# Edits to a minibinder against UDP-glucose 6-dehydrogenase

The target is UDP-glucose 6-dehydrogenase from *Clostridium scindens*.

Target sequence: MGGFVADAAIKQMVLAGKSPRNAKVVILGLTFKENCPDSRNSKVEDIIKRLGEYGIEPVIIDPWANERDAKLEYNIELKKLDDAHNADCIIVAVAHNEYRKMSMEDIDLLYKDDLTSNEKVLIDVKGIYKISEIQKFGYRYWRL

Starting binder sequence: NEGELAAEEAELRRLERELAAIDAEIEAGDDSPENKFRAFQALLDVNRQRRRVKRVRRAVERARRQ

Here is the predicted structure of the unmutated complex.
């Protein structure tokens, strides 16, 4: 299932006119489920593996996840939060309450400042954002 | 004007220091999800201010070409 998400992200980036290998992909969430620090058996690993098959190394941000556990379990370095900007593609993989609370204006602050709206790819794995709000911004949007 | 640009740049530096201070708390062991999300919100504030500084800087540069 994670491979399907990664393939969707890559398709949307190609449709946005991007070279996916040169694009910055930010994944919000690593834990197994929302609002929980447990990252064991995370389905996000499949997303990361499939992106890696395309030569893409995503930036992974999850305040719930323990940095040591992520390194030990997945060989992943969780990035500092100030690296979670200048994105071409954002994958919201876990429905943490704090991510649910973000407005589309807040989401927009994570993208590269110079992108037009149809160059911004949002992969909303859990479908936590309203389509009507996203349509007002004109993003390339995908959800399961 | 250049005074406005300087003020917006000073606010950006203040917000960057605030983010760095929260990051330092986290590195010192106060790494609860709540504190990490404080850092995330601080990053959004920094990014908002970066865009404001950019707008003001471009306006100042445009005025200088006249």
């Amino acid at each position: 299932m994670g491979g399907f998400v990664a393939d969707a992200a890559i398709k949307q980036m190609v449709l946005a006119g991007k070279s996916p290998r040169n694009a910055k992909v930010v994944i919000l969430g690593l834990t197994f489920k929302e609002n929980c620090p447990d990252s064991r058996n995370s389905k996000v690993e499949d997303i990361i593996k499939r992106l890696g098959e395309y030569g893409i190394e995503p930036v992974i941000i999850d305040p719930w996840a323990n940095e040591r556990d992520a390194k030990l379990e997945y060989n992943i370095e969780l990035k500092k939060l100030d690296d979670a900007h200048n994105a071409d593609c954002i994958i919201v993989a876990v429905a943490h309450n704090e991510y649910r609370k973000m407005s589309m204006e807040d989401i927009d602050l994570l993208y590269k400042d110079d992108l037009t709206s149809n160059e911004k790819v949002l992969i909303d794995v859990k479908g936590i954002y309203k389509i009507s709000e996203i349509q007002k911004f004109g993003y390339r949007y995908w959800r399961l | 004007n250049e005074g406005e640009l300087a003020a917006e740049e000073a606010e950006l530096r203040r917000l960057e220091r605030e983010l760095a201070a929260i990051d330092a708390e986290i590195e010192a062991g106060d790494d609860s999800p709540e504190n990490k999300f404080r850092a995330f919100q601080a990053l959004l504030d920094v990014n908002r201010q970066r865009r404001r500084v950019k707008r003001v800087r471009r306006a100042v540069e445009r005025a200088r070409r006249q």

All structures and binding effects described here are predicted by computation, not measured.

## Phenylalanine 37 to tryptophan

Phe37, on the binder's second helix, rests against target Pro63, Trp64, Glu98 and Tyr99. Tryptophan here is predicted to improve binding. It keeps these partners and adds target His96, probably because its larger ring covers more surface. This variant becomes the working design.

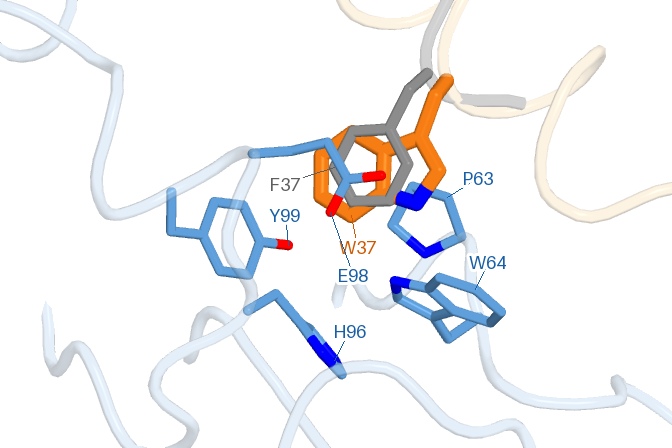
Phenylalanine 37 to tryptophan (old side chain gray, new orange), with target Trp64, His96 and Tyr99 in blue. Here and below, any dashes link polar atoms that lie close in one sampled model; the text counts only contacts that most of the models share.

## Lysine 36 to glycine and arginine 51 to tyrosine

Binder Lys36 hydrogen-bonds to the target backbone at Pro63 and Ala65. Binder Arg51 does so at Asp108 and Tyr111, and forms salt bridges with target Asp108 and Asp113. Replacing both is predicted to impair binding severely. No reliable bound arrangement emerges to explain why.

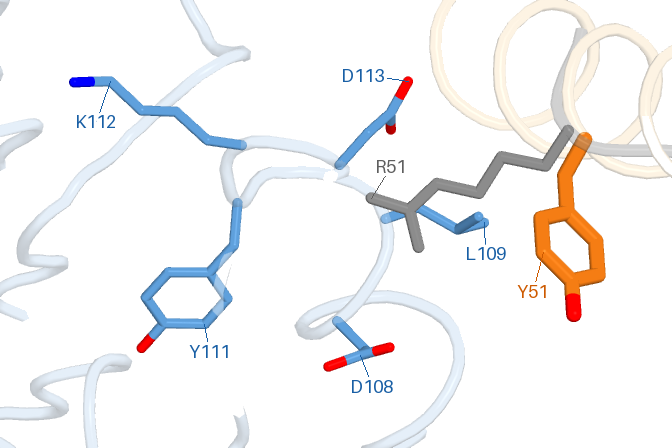
Arginine 51 to tyrosine, beside target Asp108, Tyr111 and Asp113.

## Leucine 43 to phenylalanine and asparagine 47 to glutamate

Binder Leu43 touches target Leu81, while binder Asn47 hydrogen-bonds to the backbone of target Leu109. Together the edits are predicted to boost binding, and both are kept. The ring adds target Asp82 and His85, the glutamate only grazes His85 and Leu109, and binder Arg51 gains a bond to the Leu109 backbone. Either edit could be responsible.

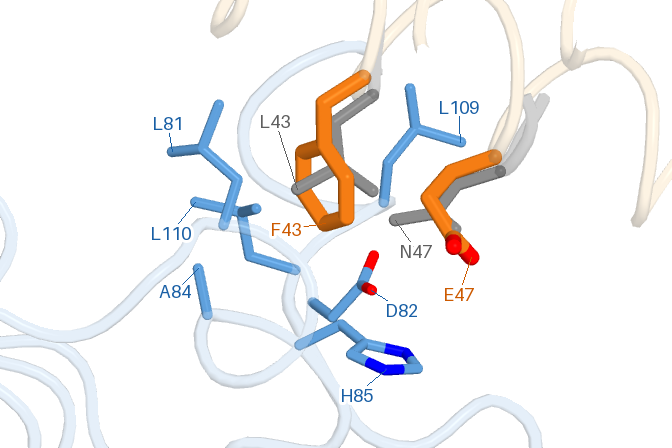
Leucine 43 to phenylalanine and asparagine 47 to glutamate, near target Leu81, His85 and Leu109.

## Leucine 44 to isoleucine and arginine 51 to lysine

Binder Leu44 lies against target Met102 and Leu109, and binder Arg51 holds its polar network. This variant is predicted to diminish binding. Isoleucine meets target Asp106 instead, and lysine touches only Leu109. Altered packing, lost polar bonds or both may be the cause.

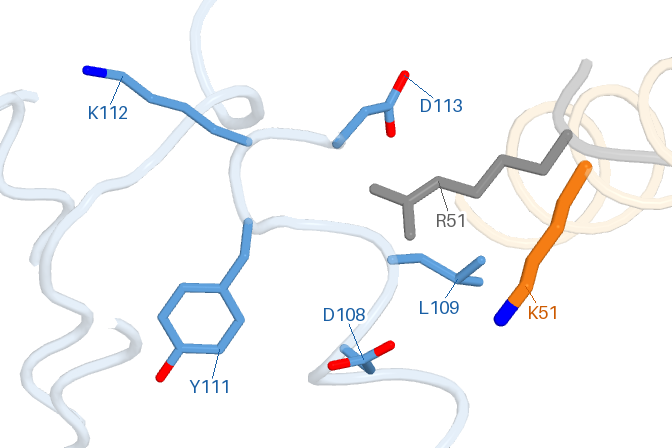
Arginine 51 to lysine, with target Asp108, Leu109 and Asp113.

## Phenylalanine 43 to isoleucine and arginine 51 to tyrosine

Binder Phe43 covers target Leu81, Asp82 and His85, while binder Arg51 pairs with target Asp108 and Asp113. The edits are predicted to impair binding greatly. Isoleucine trades target His85 for Lys80, and tyrosine retains only Leu109. A bulky neutral ring may suit this acidic patch poorly.

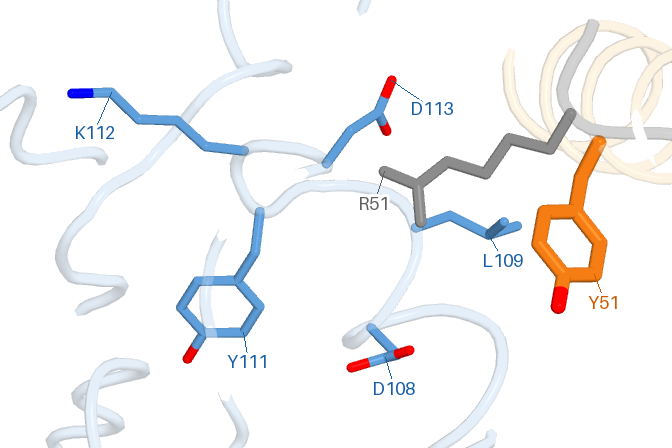
Arginine 51 to tyrosine, near target Asp108, Leu109 and Asp113.

## Glutamate 47 to asparagine and arginine 51 to serine

Binder Glu47 brushes target His85 and Leu109, a turn from binder Arg51 and its bonds to target aspartates and backbone. Predicted binding stays about level, and the variant is not adopted. Serine keeps only Leu109, but asparagine hydrogen-bonds to His85. Either that gain offsets the loss, or the arginine matters less than its contacts suggest.

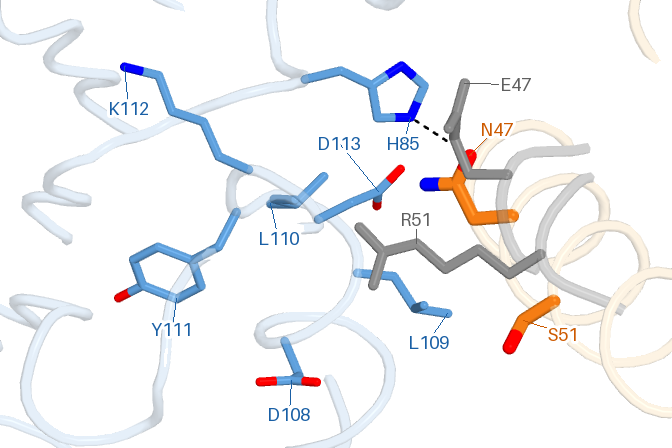
Glutamate 47 to asparagine and arginine 51 to serine, with target His85, Leu109 and Asp113.

## Tryptophan 37 to tyrosine and lysine 54 to arginine

Binder Trp37 spans the patch around target Trp64 and Tyr99, and binder Lys54 pairs with target Asp113. Changing both is predicted to diminish binding. Arginine preserves the salt bridge, whereas tyrosine touches only target Glu98 and Lys101, and binder Lys36 loses its polar bonds. Position 37 seems the likelier cause.

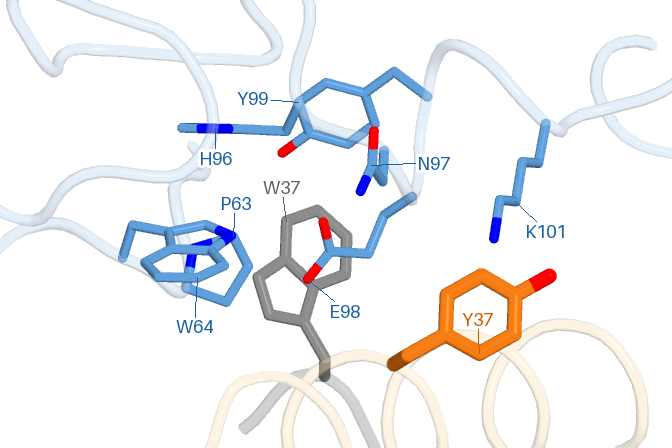
Tryptophan 37 to tyrosine, among target Trp64, Glu98 and Lys101.

## Asparagine 1 to glycine and glutamate 47 to leucine

Binder Asn1 has no lasting target contact, and binder Glu47 skims target His85 and Leu109. The pair of edits is predicted to improve binding and enters the working design. Glycine also stays unengaged, while leucine settles against both target residues, so nonpolar packing is the probable source of the gain.

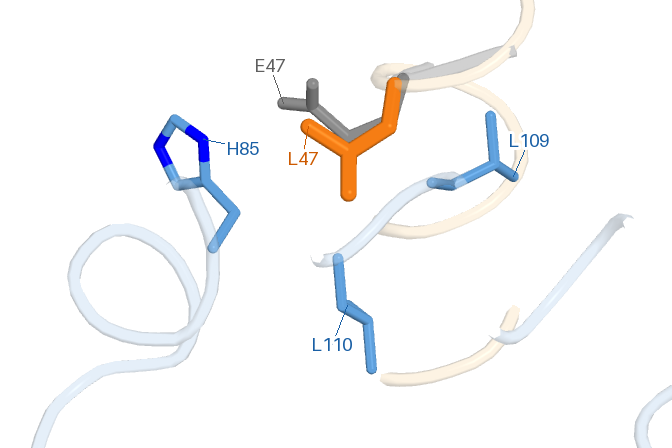
Glutamate 47 to leucine, beside target His85, Leu109 and Leu110.

## Phenylalanine 43 to leucine

Binder Phe43 contacts target Leu81, Asp82 and His85. Restoring leucine is predicted to leave binding essentially unchanged. Only the Leu81 contact survives, suggesting that the ring's extra reach adds little in this setting. The working design retains phenylalanine.

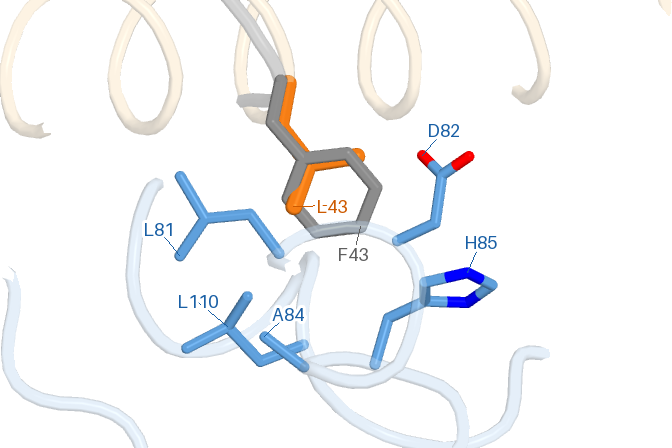
Phenylalanine 43 to leucine, with target Leu81, Asp82 and His85.

## Arginine 48 to threonine

Binder Arg48 forms a salt bridge with target Asp106 and leans on Leu109. Threonine is predicted to impair binding. Short and uncharged, it loses the bridge and scarcely reaches Leu109, which plausibly explains the cost.

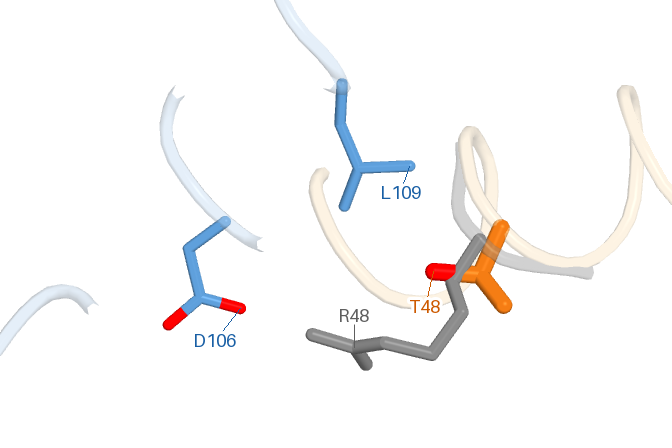
Arginine 48 to threonine, near target Asp106 and Leu109.

## Proline 33 to isoleucine

Binder Pro33 sits against target Trp64. Isoleucine makes little difference to predicted binding and is not kept. It adds target Pro63, but binder Lys36 loses its polar bonds, so the effects may cancel.

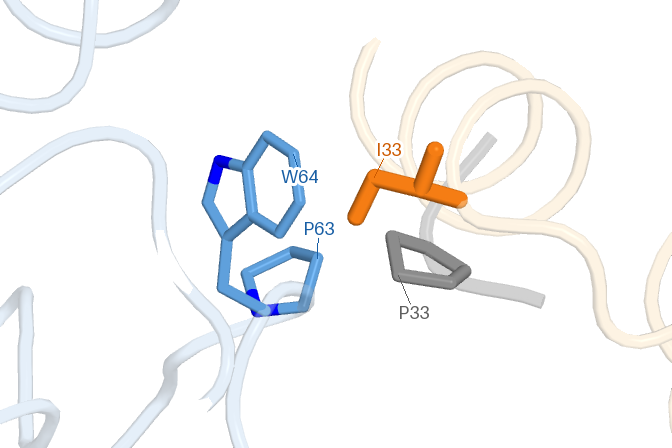
Proline 33 to isoleucine, beside target Pro63 and Trp64.

## Tryptophan 37 to histidine and phenylalanine 40 to isoleucine

Binder Trp37 covers the target's Trp64 patch, and binder Phe40 nestles among target Ile61, Leu81, Tyr99 and Met102. These edits are predicted to diminish binding sharply. Histidine touches only target Glu98, and isoleucine meets Pro63, Leu81 and Glu98. The smaller side chains probably leave the hydrophobic center underfilled.

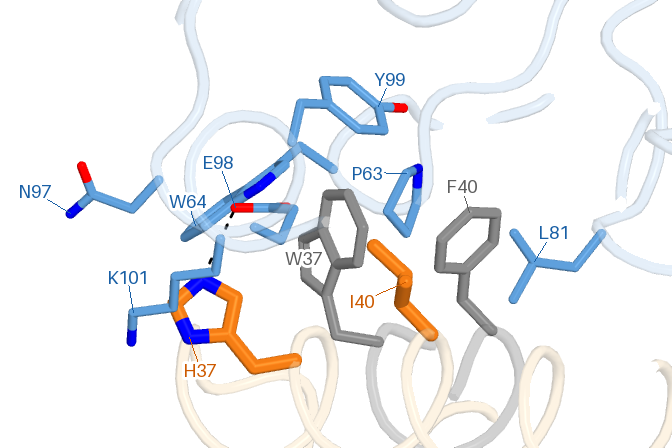
Tryptophan 37 to histidine and phenylalanine 40 to isoleucine, among target Trp64, Leu81 and Tyr99.

## Phenylalanine 40 to methionine and arginine 48 to methionine

Binder Phe40 occupies the target's hydrophobic cluster, while binder Arg48 pairs with target Asp106. The two methionines are predicted to impair binding heavily. The first keeps only target Leu81, the second only Leu109. Lost aromatic packing and lost charge pairing may both contribute.

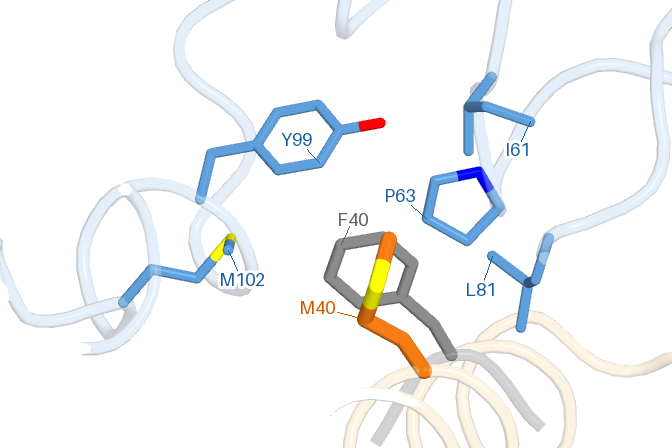
Phenylalanine 40 to methionine, with target Ile61, Leu81, Tyr99 and Met102.

## Lysine 36 to leucine

Binder Lys36 bonds to the backbone of target Pro63 and Ala65 and pairs with Glu67. This edit is predicted to diminish binding. Leucine still touches Pro63 but can make none of the polar bonds, implying that lysine's charged tip is useful.

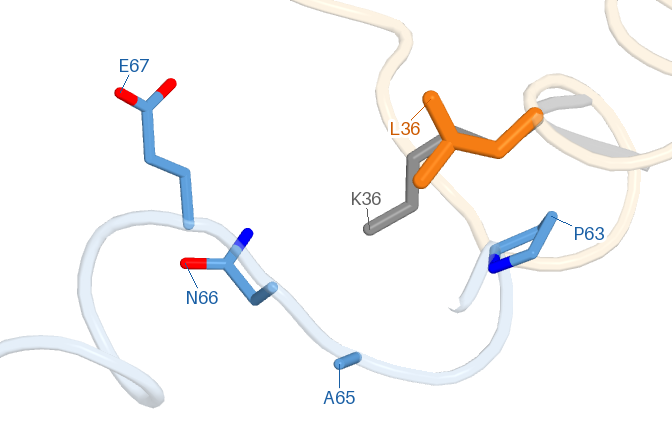
Lysine 36 to leucine, near target Pro63, Ala65 and Glu67.

## Tryptophan 37 to phenylalanine and leucine 47 to isoleucine

Binder Trp37 reaches from target Trp64 to His96, and binder Leu47 touches target His85 and Leu109. The combination is predicted to impair binding. Isoleucine keeps both partners, but phenylalanine gives up His96, consistent with the earlier preference for the larger ring.

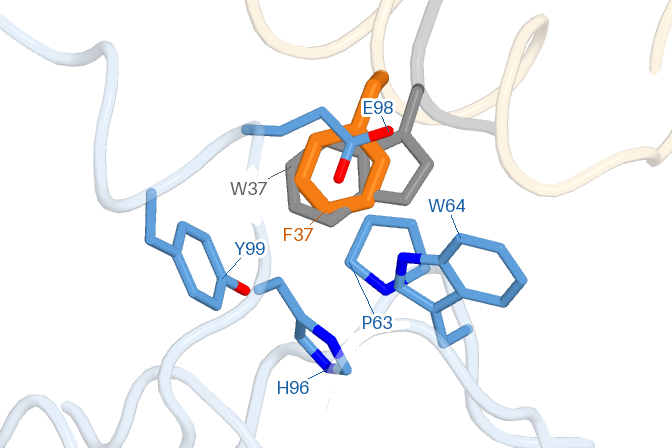
Tryptophan 37 to phenylalanine, beside target Trp64, His96 and Tyr99.

## Alanine 39 to isoleucine and leucine 47 to alanine

Binder Ala39 lightly touches target Leu81, while binder Leu47 spans target His85 and Leu109. This variant is predicted to diminish binding greatly. Isoleucine gains no contact, alanine loses His85, and binder Lys36 and Leu44 also shed contacts. Reduced packing at 47 may contribute, though added bulk at 39 cannot be excluded.

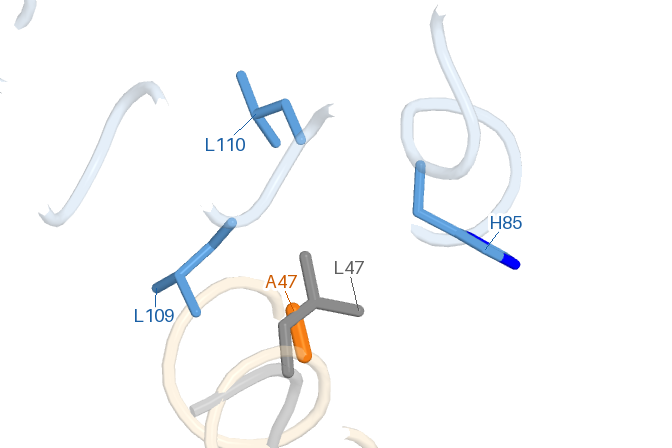
Leucine 47 to alanine, with target His85, Leu109 and Leu110.

## Phenylalanine 43 to tyrosine and arginine 51 to tyrosine

Binder Phe43 meets target Leu81, Asp82 and His85, and binder Arg51 engages the target's acidic patch. Tyrosine at both sites is predicted to impair binding. Position 43 loses His85, position 51 loses its polar bonds, and binder Leu44 leaves target Leu109 and Leu110, hinting that the helix sits differently.

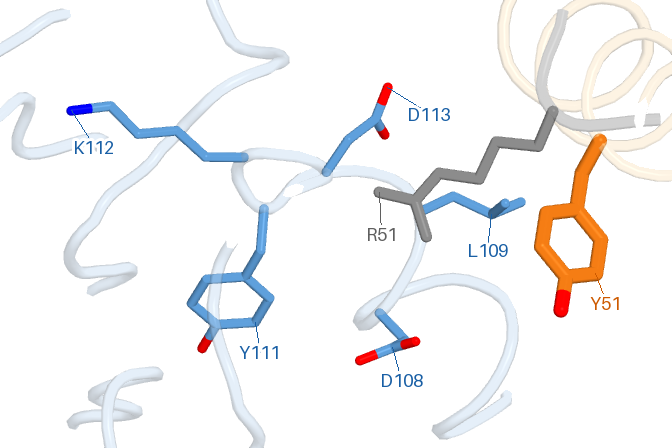
Arginine 51 to tyrosine, among target Asp108, Leu109 and Asp113.

## Arginine 48 to tyrosine and arginine 51 to tyrosine

Binder Arg48 pairs with target Asp106, and binder Arg51 with target Asp108 and Asp113. Replacing both is predicted to diminish binding severely. Binder Tyr48 touches only target Leu109, and binder Tyr51 finds no stable partner. Losing both positive charges probably leaves the aspartates poorly complemented.

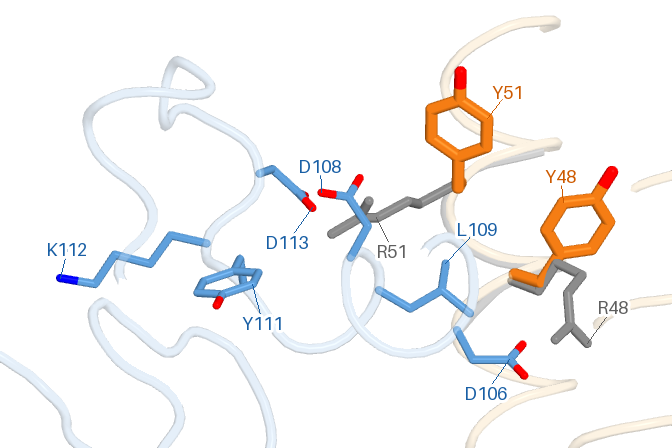
Arginine 48 to tyrosine and arginine 51 to tyrosine, near target Asp106, Asp108 and Asp113.

## The final design and what the target favors

The best design combines asparagine 1 to glycine, phenylalanine 37 to tryptophan, leucine 43 to phenylalanine and asparagine 47 to leucine (by way of glutamate). Together these are predicted to improve binding greatly over the start, with a confidently modelled interface.

Final binder sequence: GEGELAAEEAELRRLERELAAIDAEIEAGDDSPENKWRAFQAFLDVLRQRRRVKRVRRAVERARRQ

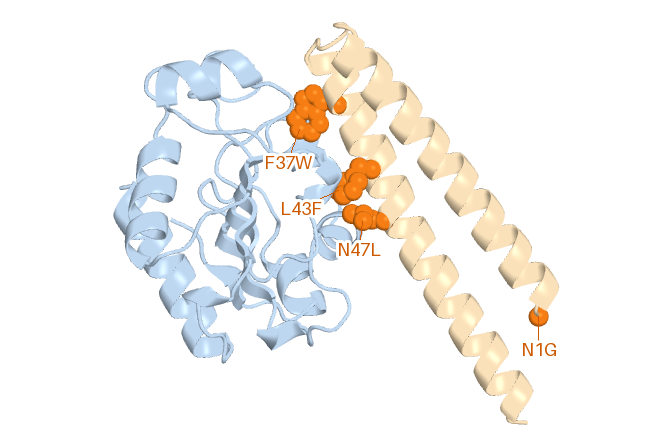
The final complex, with the target pale blue, the binder pale orange and side chains that differ from the start as orange spheres.

The predictions favor a helix with a large hydrophobic center. On the binder, this means tryptophan at 37 against target Trp64 and His96, phenylalanine at 40 among target Ile61, Leu81, Tyr99 and Met102, and leucines at 44 and 47 around target Leu109. Binder position 43 accepts phenylalanine or leucine, and 33 proline or isoleucine.

Around this center they favor positive charges: binder Lys36 by target Glu67, and binder Arg48 by target Asp106. Binder Arg51 and Lys54 complement the region around target Asp113, although serine at 51 is tolerated alongside asparagine at 47, and the need for charge at 54 is untested.

The predictions disfavor smaller rings at 37, leucine at 36 and threonine at 48. Nonaromatic residues at 40, alanine at 47 and tyrosine at 51 also look best avoided, though each appears only in combination with another edit.